Q: The target is aminodeoxychorismate synthase component 2: MILLIDNYDSFTWNLYQYFCELGAQVEVRRNDELTLADIETLAPQKIVISPGPCTPDESGVSLAVIAHYAGKLPILGVCLGHQAIAQVFGATIVRAAKVMHGKTSPITHAGSGVFSGLNNPLTVTRYHSLVIDPTTLPDCFEVTAWSESDEIMGIRHKSWDLEGVQFHPESILSEQGHQLLRNFLSR

The starting minibinder is: MKTLEERVEEIGYKGKIGERAYYNIDMYIFHLMVKQGISEEEAMEKALKAFKENKDQEPSEIKIDIN

In silico complex, binder last:
Amino acid sequence: MILLIDNYDSFTWNLYQYFCELGAQVEVRRNDELTLADIETLAPQKIVISPGPCTPDESGVSLAVIAHYAGKLPILGVCLGHQAIAQVFGATIVRAAKVMHGKTSPITHAGSGVFSGLNNPLTVTRYHSLVIDPTTLPDCFEVTAWSESDEIMGIRHKSWDLEGVQFHPESILSEQGHQLLRNFLSR
Amino acid sequence: MKTLEERVEEIGYKGKIGERAYYNIDMYIFHLMVKQGISEEEAMEKALKAFKENKDQEPSEIKIDIN
Repeated sequence: MILLIDNYDSFTWNLYQYFCELGAQVEVRRNDELTLADIETLAPQKIVISPGPCTPDESGVSLAVIAHYAGKLPILGVCLGHQAIAQVFGATIVRAAKVMHGKTSPITHAGSGVFSGLNNPLTVTRYHSLVIDPTTLPDCFEVTAWSESDEIMGIRHKSWDLEGVQFHPESILSEQGHQLLRNFLSR
Repeated sequence: MKTLEERVEEIGYKGKIGERAYYNIDMYIFHLMVKQGISEEEAMEKALKAFKENKDQEPSEIKIDIN
């Protein structure tokens, strides 16, 4: 069973649906309707942190979950969840030079982690006003994807199954969204 | 021309709930345009109307038929 932490995103159910279409059993819980004790009782095999509004500081239990389960369970962070992963490890989240409002753009990637076997460049849906400041990313993470303007679009912990993407693989305009999520599920 | 943020405030969303409403309205605008093939202005009017009529719900719980 996969635990999907919902950060108040209207389209968390697209992410849920993609995982279900891939054969996963998914439990969805809101970031303020779930405690670490509840997660221990649910006993998930993997955790996904959804997109959402605002900053990681407003992501409810998501920061605590990342801090507690990093290195213990596989974690994938999407958009806000990607930023939350970076922030837990000391990265600074800053405003993007250009706010992205539901647009597609090409990204390049390293072919590693969730990007294994995907097209390169990959066309993705980007919807964000915030990015990781690359000068603050801790050495325990590698950058796995970049926008055309060299913004971080993906990160992966060098030792743990802990990965994030800044874009929305669950969007119908993102290339290979199911394959990206399958790469997370199959490891 | 009014920004989406200004229009969201005009229909009664402010503060942190306003930030959540803005985020979810903007996502609906994108999906409406893609699925229905309508203009951004038409999508915006549909989304704002739905959120205005359902302000008693948490923004992420408001459902708009995008098909």

A: All structures and outcomes here come from computation, not from experiment.

Q: Do the binder mutations Asp26→Gly, Lys35→Leu and Pro59→Glu improve binding?

A: No, predicted binding is worse. Neither the start nor the mutant can be placed reliably on the target, so contacts offer no explanation. Glycine may destabilize the binder's second helix.

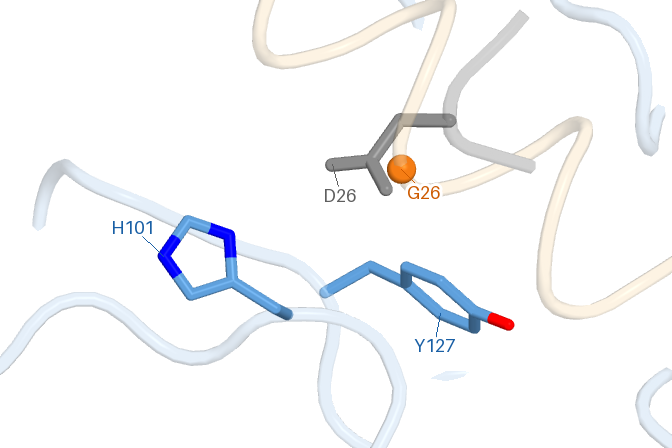
Asp26→Gly near target His101 and Tyr127, with the old side chain in gray, the new in orange and target residues in blue. Throughout, dashed lines are the polar contacts of just the one model drawn; a bond that most other predictions lack is treated as absent in the text.

Q: Imagine the start with Lys16→Tyr, Asn24→Ile and His31→Thr, all in helix 2. How does its affinity compare?

A: It is predicted to be lower. There is again no dependable pose, so the cause is unclear.

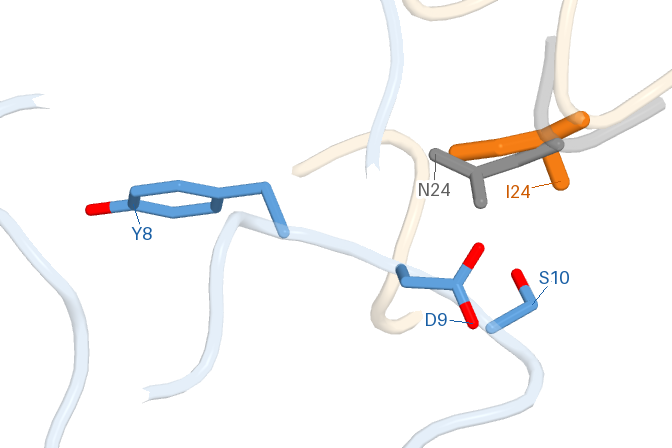
Asn24→Ile beside target Tyr8, Asp9 and Ser10.

Q: Do Tyr23→Asn and Met27→Asn in helix 2, with Glu61→Leu in a loop, make a gain-of-binding mutant?

A: No, it loses predicted binding, and its placement remains uncertain. Asparagine is a poor helix former, which might contribute.

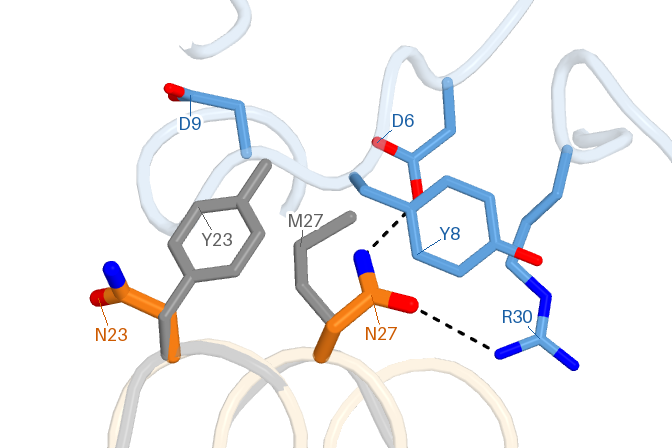
Tyr23→Asn and Met27→Asn with target Tyr8, Asp9 and Arg30, the old binder overlaid on the new pose.

Q: Do Tyr23→Ser and Phe30→Val damage binding?

A: They do; modelled binding suffers, and the start remains the incumbent. Helix 2 loses two aromatic rings, but there is no trustworthy pose to show what that costs.

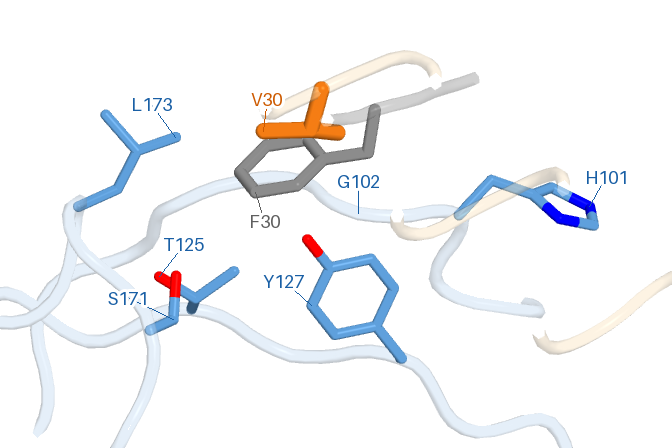
Phe30→Val near target Gly102, Thr125 and Leu173.

Q: Do Met27→Lys and Val34→Lys, both in helix 2, improve binding?

A: Yes, predicted binding improves, and this mutant becomes the incumbent. A well-defined pose appears. Binder Lys27 forms a salt bridge with target Asp9, lies against target Phe11 and Tyr127, and makes a backbone hydrogen bond to the latter. Binder Lys34 rests on target Leu173. Lysine plausibly suits position 27 because its carbon chain can meet the rings while its charge reaches the acid, though neither mutation is tested alone.

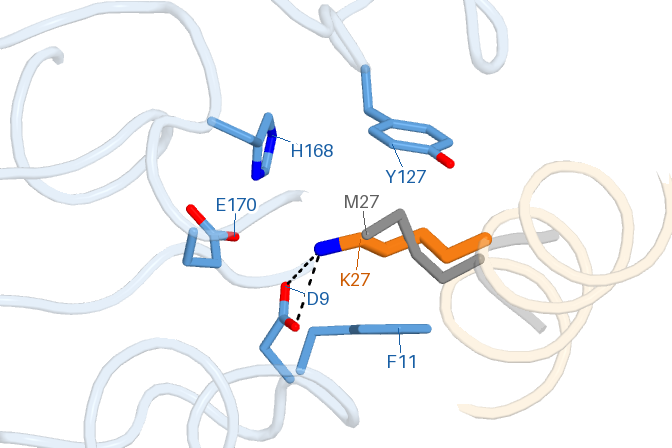
Met27→Lys among target Asp9, Phe11 and Tyr127.

Q: Suppose the new incumbent takes Glu9→Lys and Ile11→Leu, at helix 1 positions with no lasting target contact. How does affinity compare?

A: It is computed to be higher, and both mutations carry forward. The new residues don't engage the target either, so contacts leave the gain unexplained.

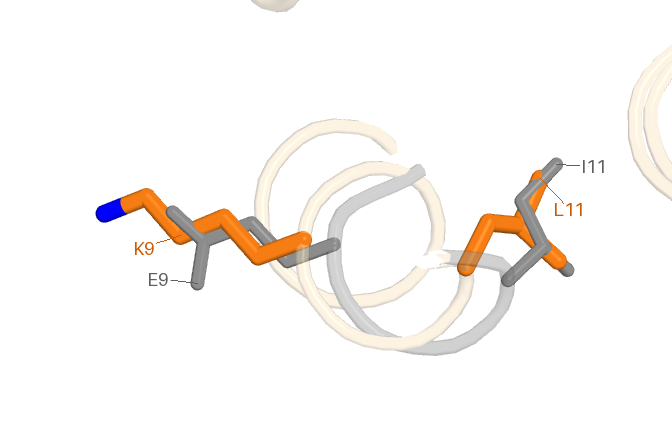
Glu9→Lys and Ile11→Leu, with no target residue close enough to draw.

Q: Binder Arg20 touches target Tyr8 and Pro53, and binder Glu61 forms a salt bridge with target Arg30. Do Arg20→Gln and Glu61→Tyr count as a gain?

A: No, the predicted loss of binding is large. The mutant has no settled pose. Removing the charge pair with target Arg30 may contribute, but the two mutations can't be separated.

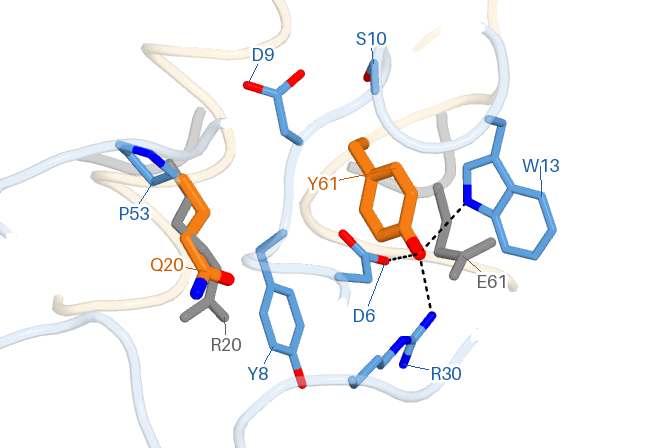
Glu61→Tyr and Arg20→Gln with target Tyr8, Arg30 and Pro53.

Q: Binder Ser60, next to that salt bridge, sits against target Tyr8 and Asp9. Do Ser60→Lys and Glu61→Ile damage binding?

A: They do, severely, in the prediction. The binder can no longer be placed with confidence. Lysine may be too long for the serine's spot, and isoleucine cannot pair with the charge of target Arg30.

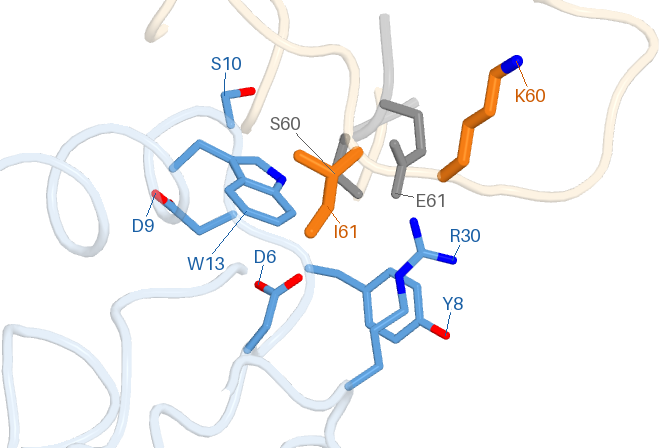
Glu61→Ile and Ser60→Lys near target Tyr8, Asp9 and Arg30.

Q: Binder Asn24 hydrogen-bonds to target Ser10 and the backbone of target Tyr8 and Ser10. Binder Lys27 pairs with target Asp9, and binder Glu58 touches target Tyr8. Do Asn24→Ile, Lys27→Met and Glu58→Asp improve binding?

A: No, modelled binding is far worse. No reliable pose survives, perhaps because the two nonpolar side chains can supply neither the hydrogen bonds nor the salt bridge.

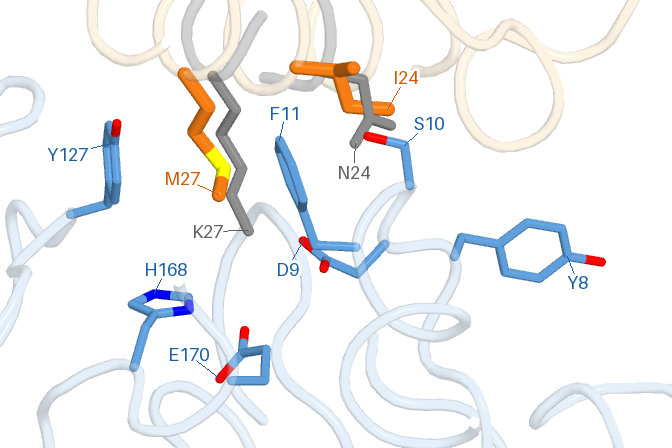
Lys27→Met and Asn24→Ile beside target Tyr8, Asp9, Ser10 and Tyr127.

Q: Picture the incumbent with Met1→Gln at its N-terminus and Ile17→Gln in helix 2, where neither residue steadily touches the target. Where does affinity stand?

A: Predicted affinity is higher, making this the incumbent. Neither glutamine makes a steady target contact. Polar side chains may suit these positions if they are exposed, but that is conjecture.

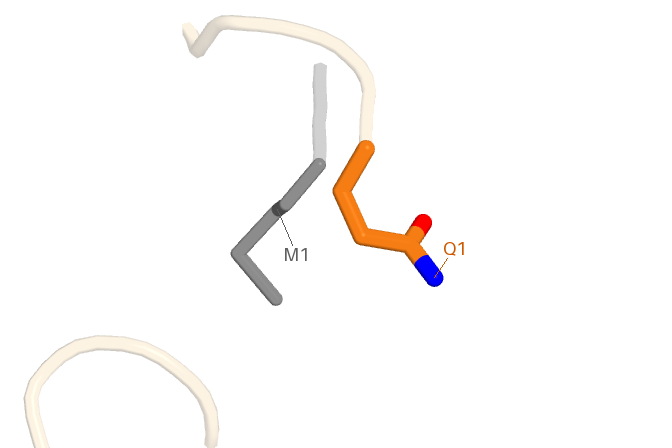
Met1→Gln, with no target residue within drawing distance.

Q: Binder Tyr28 lies against target Ser10 and Phe11, and binder Ser60 against target Tyr8 and Asp9. Is Tyr28→Ser with Ser60→Met a gain-of-binding mutant?

A: No, computed binding falls sharply. The pose becomes uncertain, which could reflect lost aromatic packing, crowding at position 60, or both.

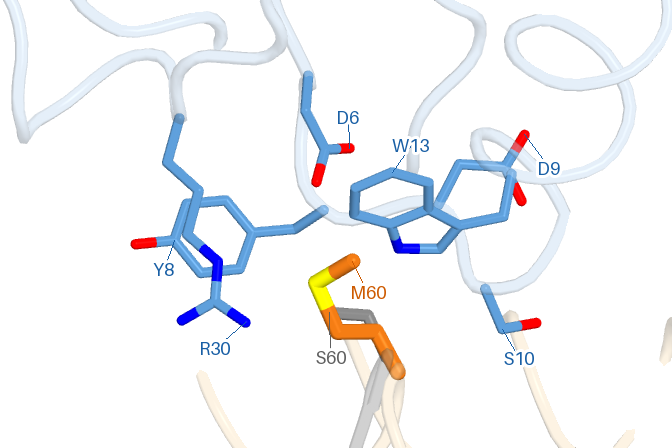
Ser60→Met near target Tyr8, Asp9 and Ser10.

Q: Binder Phe30 nestles against target Gly102, Lys103, Thr125 and Leu173. Does Phe30→Tyr, with Ser60→His at that same loop contact, harm binding?

A: It does; predicted binding suffers greatly, and no dependable pose emerges. The added hydroxyl may fit poorly. Alternatively, position 60 may need to stay small, since lysine, methionine and histidine all accompany large losses, though always alongside another mutation.

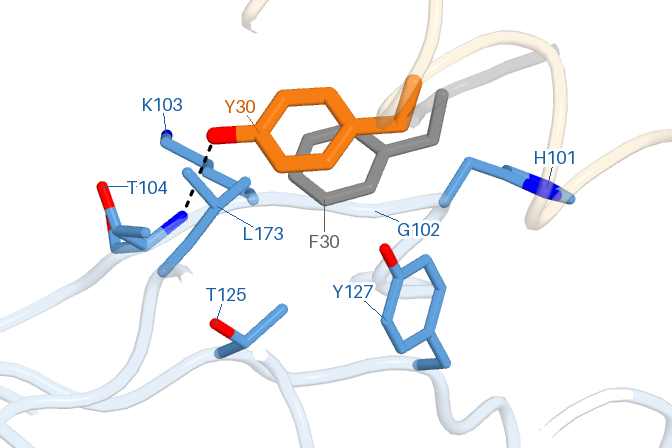
Phe30→Tyr among target Gly102, Lys103, Thr125 and Leu173.

Q: In this incumbent, binder Arg20 touches target Tyr8 and forms a salt bridge with target Asp32. Binder Asp26 hydrogen-bonds to target His101 and Tyr127. Do Arg20→Met and Asp26→Ile improve binding?

A: No, binding is predicted to be much worse. The methionine contacts target Tyr8 and Pro53 without a salt bridge, and the isoleucine only grazes target His101 and Tyr127. Binder Tyr23, Glu58 and Glu61 also lose their packing against target Tyr127, Tyr8 and Arg30, respectively. Losing polar anchors seems to loosen the wider interface.

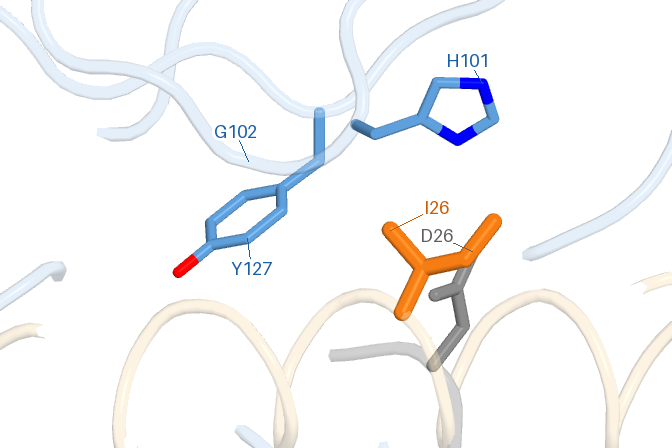
Asp26→Ile beside target His101, Gly102 and Tyr127.

Q: Binder His31 leans on target Phe11, while binder Glu61 pairs with target Arg30. How does affinity compare after His31→Thr and Glu61→Leu?

A: Expected affinity is far lower. Both new residues touch the same partners, but the salt bridge is gone. Target Tyr127 gains contact with binder Phe30 while losing binder Tyr23 and Asp26, hydrogen bond included. The remaining packing apparently cannot make up for those losses.

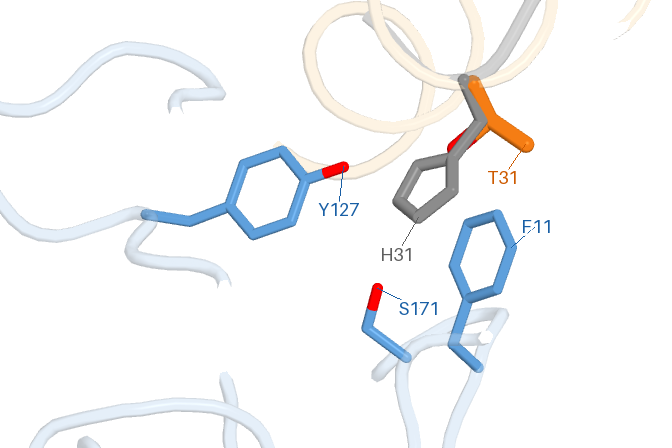
His31→Thr with target Phe11, Tyr127 and Ser171.

Q: Binder Lys27 contacts target Asp9, Phe11 and Tyr127, binder His31 shares that phenylalanine, and binder Lys34 meets target Leu173. Do Lys27→Gln, His31→Thr and Lys34→Val bring a gain?

A: No, they bring a large predicted loss of binding. All three positions keep their partners, but the salt bridge to target Asp9 becomes a hydrogen bond. Target Tyr127 again trades binder Tyr23 and Asp26 for binder Phe30. The missing charge may matter, as may His31→Thr, which the previous mutant shares.

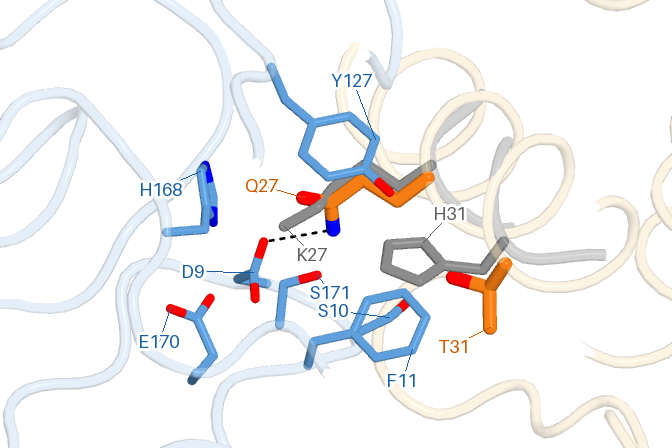
Lys27→Gln and His31→Thr near target Asp9, Phe11 and Tyr127.

Q: Binder Tyr23 hydrogen-bonds to target Asp9 and the backbone of target Gly52, and presses against target Pro53 and Tyr127. Does Tyr23→Ala, with His31→Glu beside target Phe11, damage binding?

A: It does; modelled binding drops steeply, and the placement is no longer reliable. Alanine offers neither ring nor hydroxyl, and glutamate may be a poor neighbor for the target's phenylalanine. Either could be responsible.

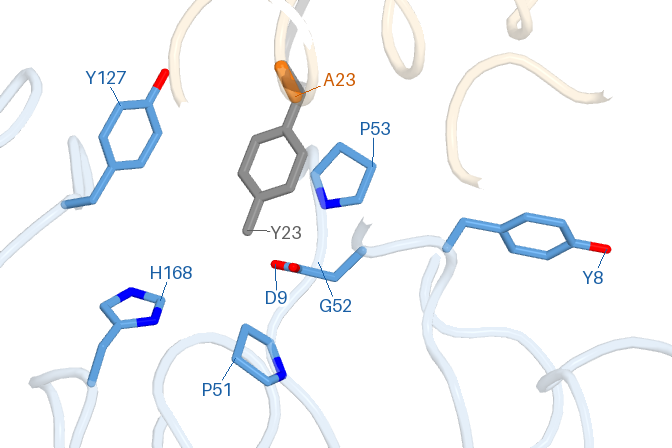
Tyr23→Ala with target Asp9, Gly52, Pro53 and Tyr127, the mutant overlaid on the earlier design's pose.

Q: Do Arg20→Tyr and Phe30→Ile improve binding? The arginine engages target Tyr8 and Asp32, and the phenylalanine covers target Gly102, Lys103, Thr125 and Leu173.

A: No, computed binding is far worse. The tyrosine meets target Tyr8, Pro53 and Cys54 but forms no salt bridge, and the isoleucine reaches only target Gly102 and Tyr127. Binder Tyr23 and Asp26 again let go of target Tyr127. New contacts elsewhere, including salt bridges from binder Lys27 to target Glu170 and binder Glu58 to target Arg30, appear not to compensate.

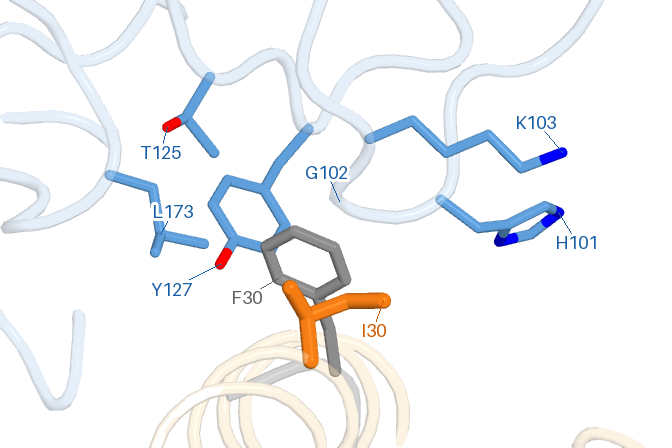
Phe30→Ile among target Gly102, Lys103, Tyr127 and Leu173.

Q: Imagine Gly18→Phe, Ile25→Ala and Leu32→Met, at helix 2 positions with no persistent target contact. How does affinity compare with the incumbent's?

A: It is predicted to be higher, and all three are kept. None of the new residues holds a target contact, but binder His31 now reaches target Leu173. A steadier or subtly repacked helix could be the reason, with no single mutation earning the credit.

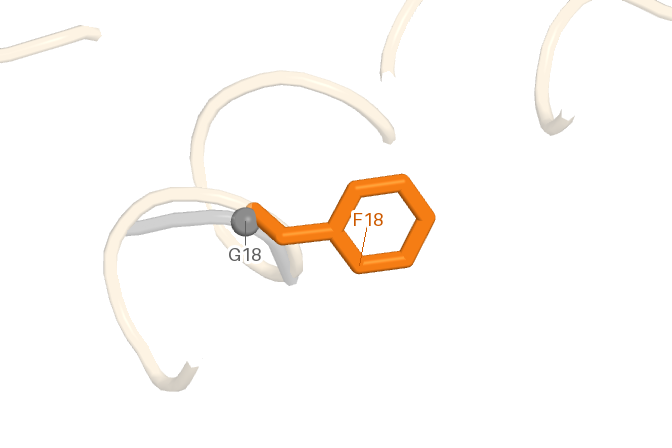
Gly18→Phe, with no target residue near enough to show.

Q: Which design is best overall?

A: That mutant, which has a confident pose and is predicted to bind far better than the start. It carries Met1→Gln, Glu9→Lys, Ile11→Leu, Ile17→Gln, Gly18→Phe, Ile25→Ala, Met27→Lys, Leu32→Met and Val34→Lys.

Its sequence is: QKTLEERVKELGYKGKQFERAYYNADKYIFHMMKKQGISEEEAMEKALKAFKENKDQEPSEIKIDIN

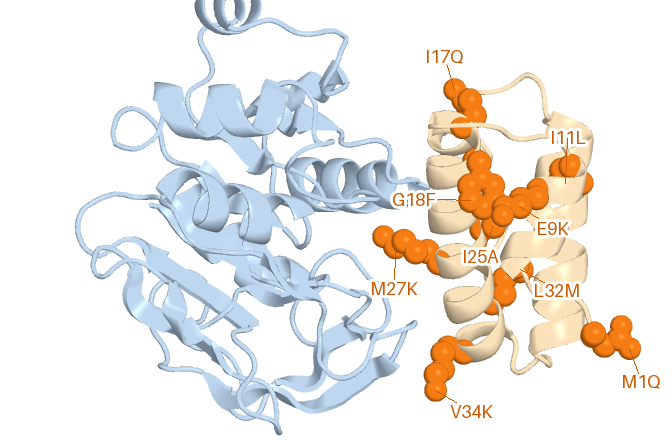
The final complex, with the target in pale blue, the binder in pale orange and side chains that differ from the start as orange spheres.

Q: What does this target want from a binder?

A: The predictions favor a helix 2 face that mixes aromatic rings with polar anchors, although the mutations come in groups, so individual preferences are inferred. At its center, binder Lys27 supplies a positive charge for target Asp9, binder Tyr23 offers a hydroxyl to the same acid and a ring to target Pro53 and Tyr127, and binder Asp26 hydrogen-bonds to target His101 and Tyr127. Binder Asn24 provides an amide for the target backbone at Tyr8 and Ser10.

Around them, the rings of binder Tyr28, Phe30 and His31, with the long chain of binder Lys34, cover target Phe11 and Leu173. In the binder's loop, the favored pairing is a small residue at 60 and an acid at 61 for target Arg30. Binder Arg20 also seems worth keeping, though its salt bridge is absent from the final model.

The predictions argue against making the polar anchors hydrophobic, shrinking the rings, enlarging position 60 or pulling binder Tyr23 and Asp26 away from target Tyr127. Once that face is in place, they favor leaving it intact and refining positions that don't touch the target.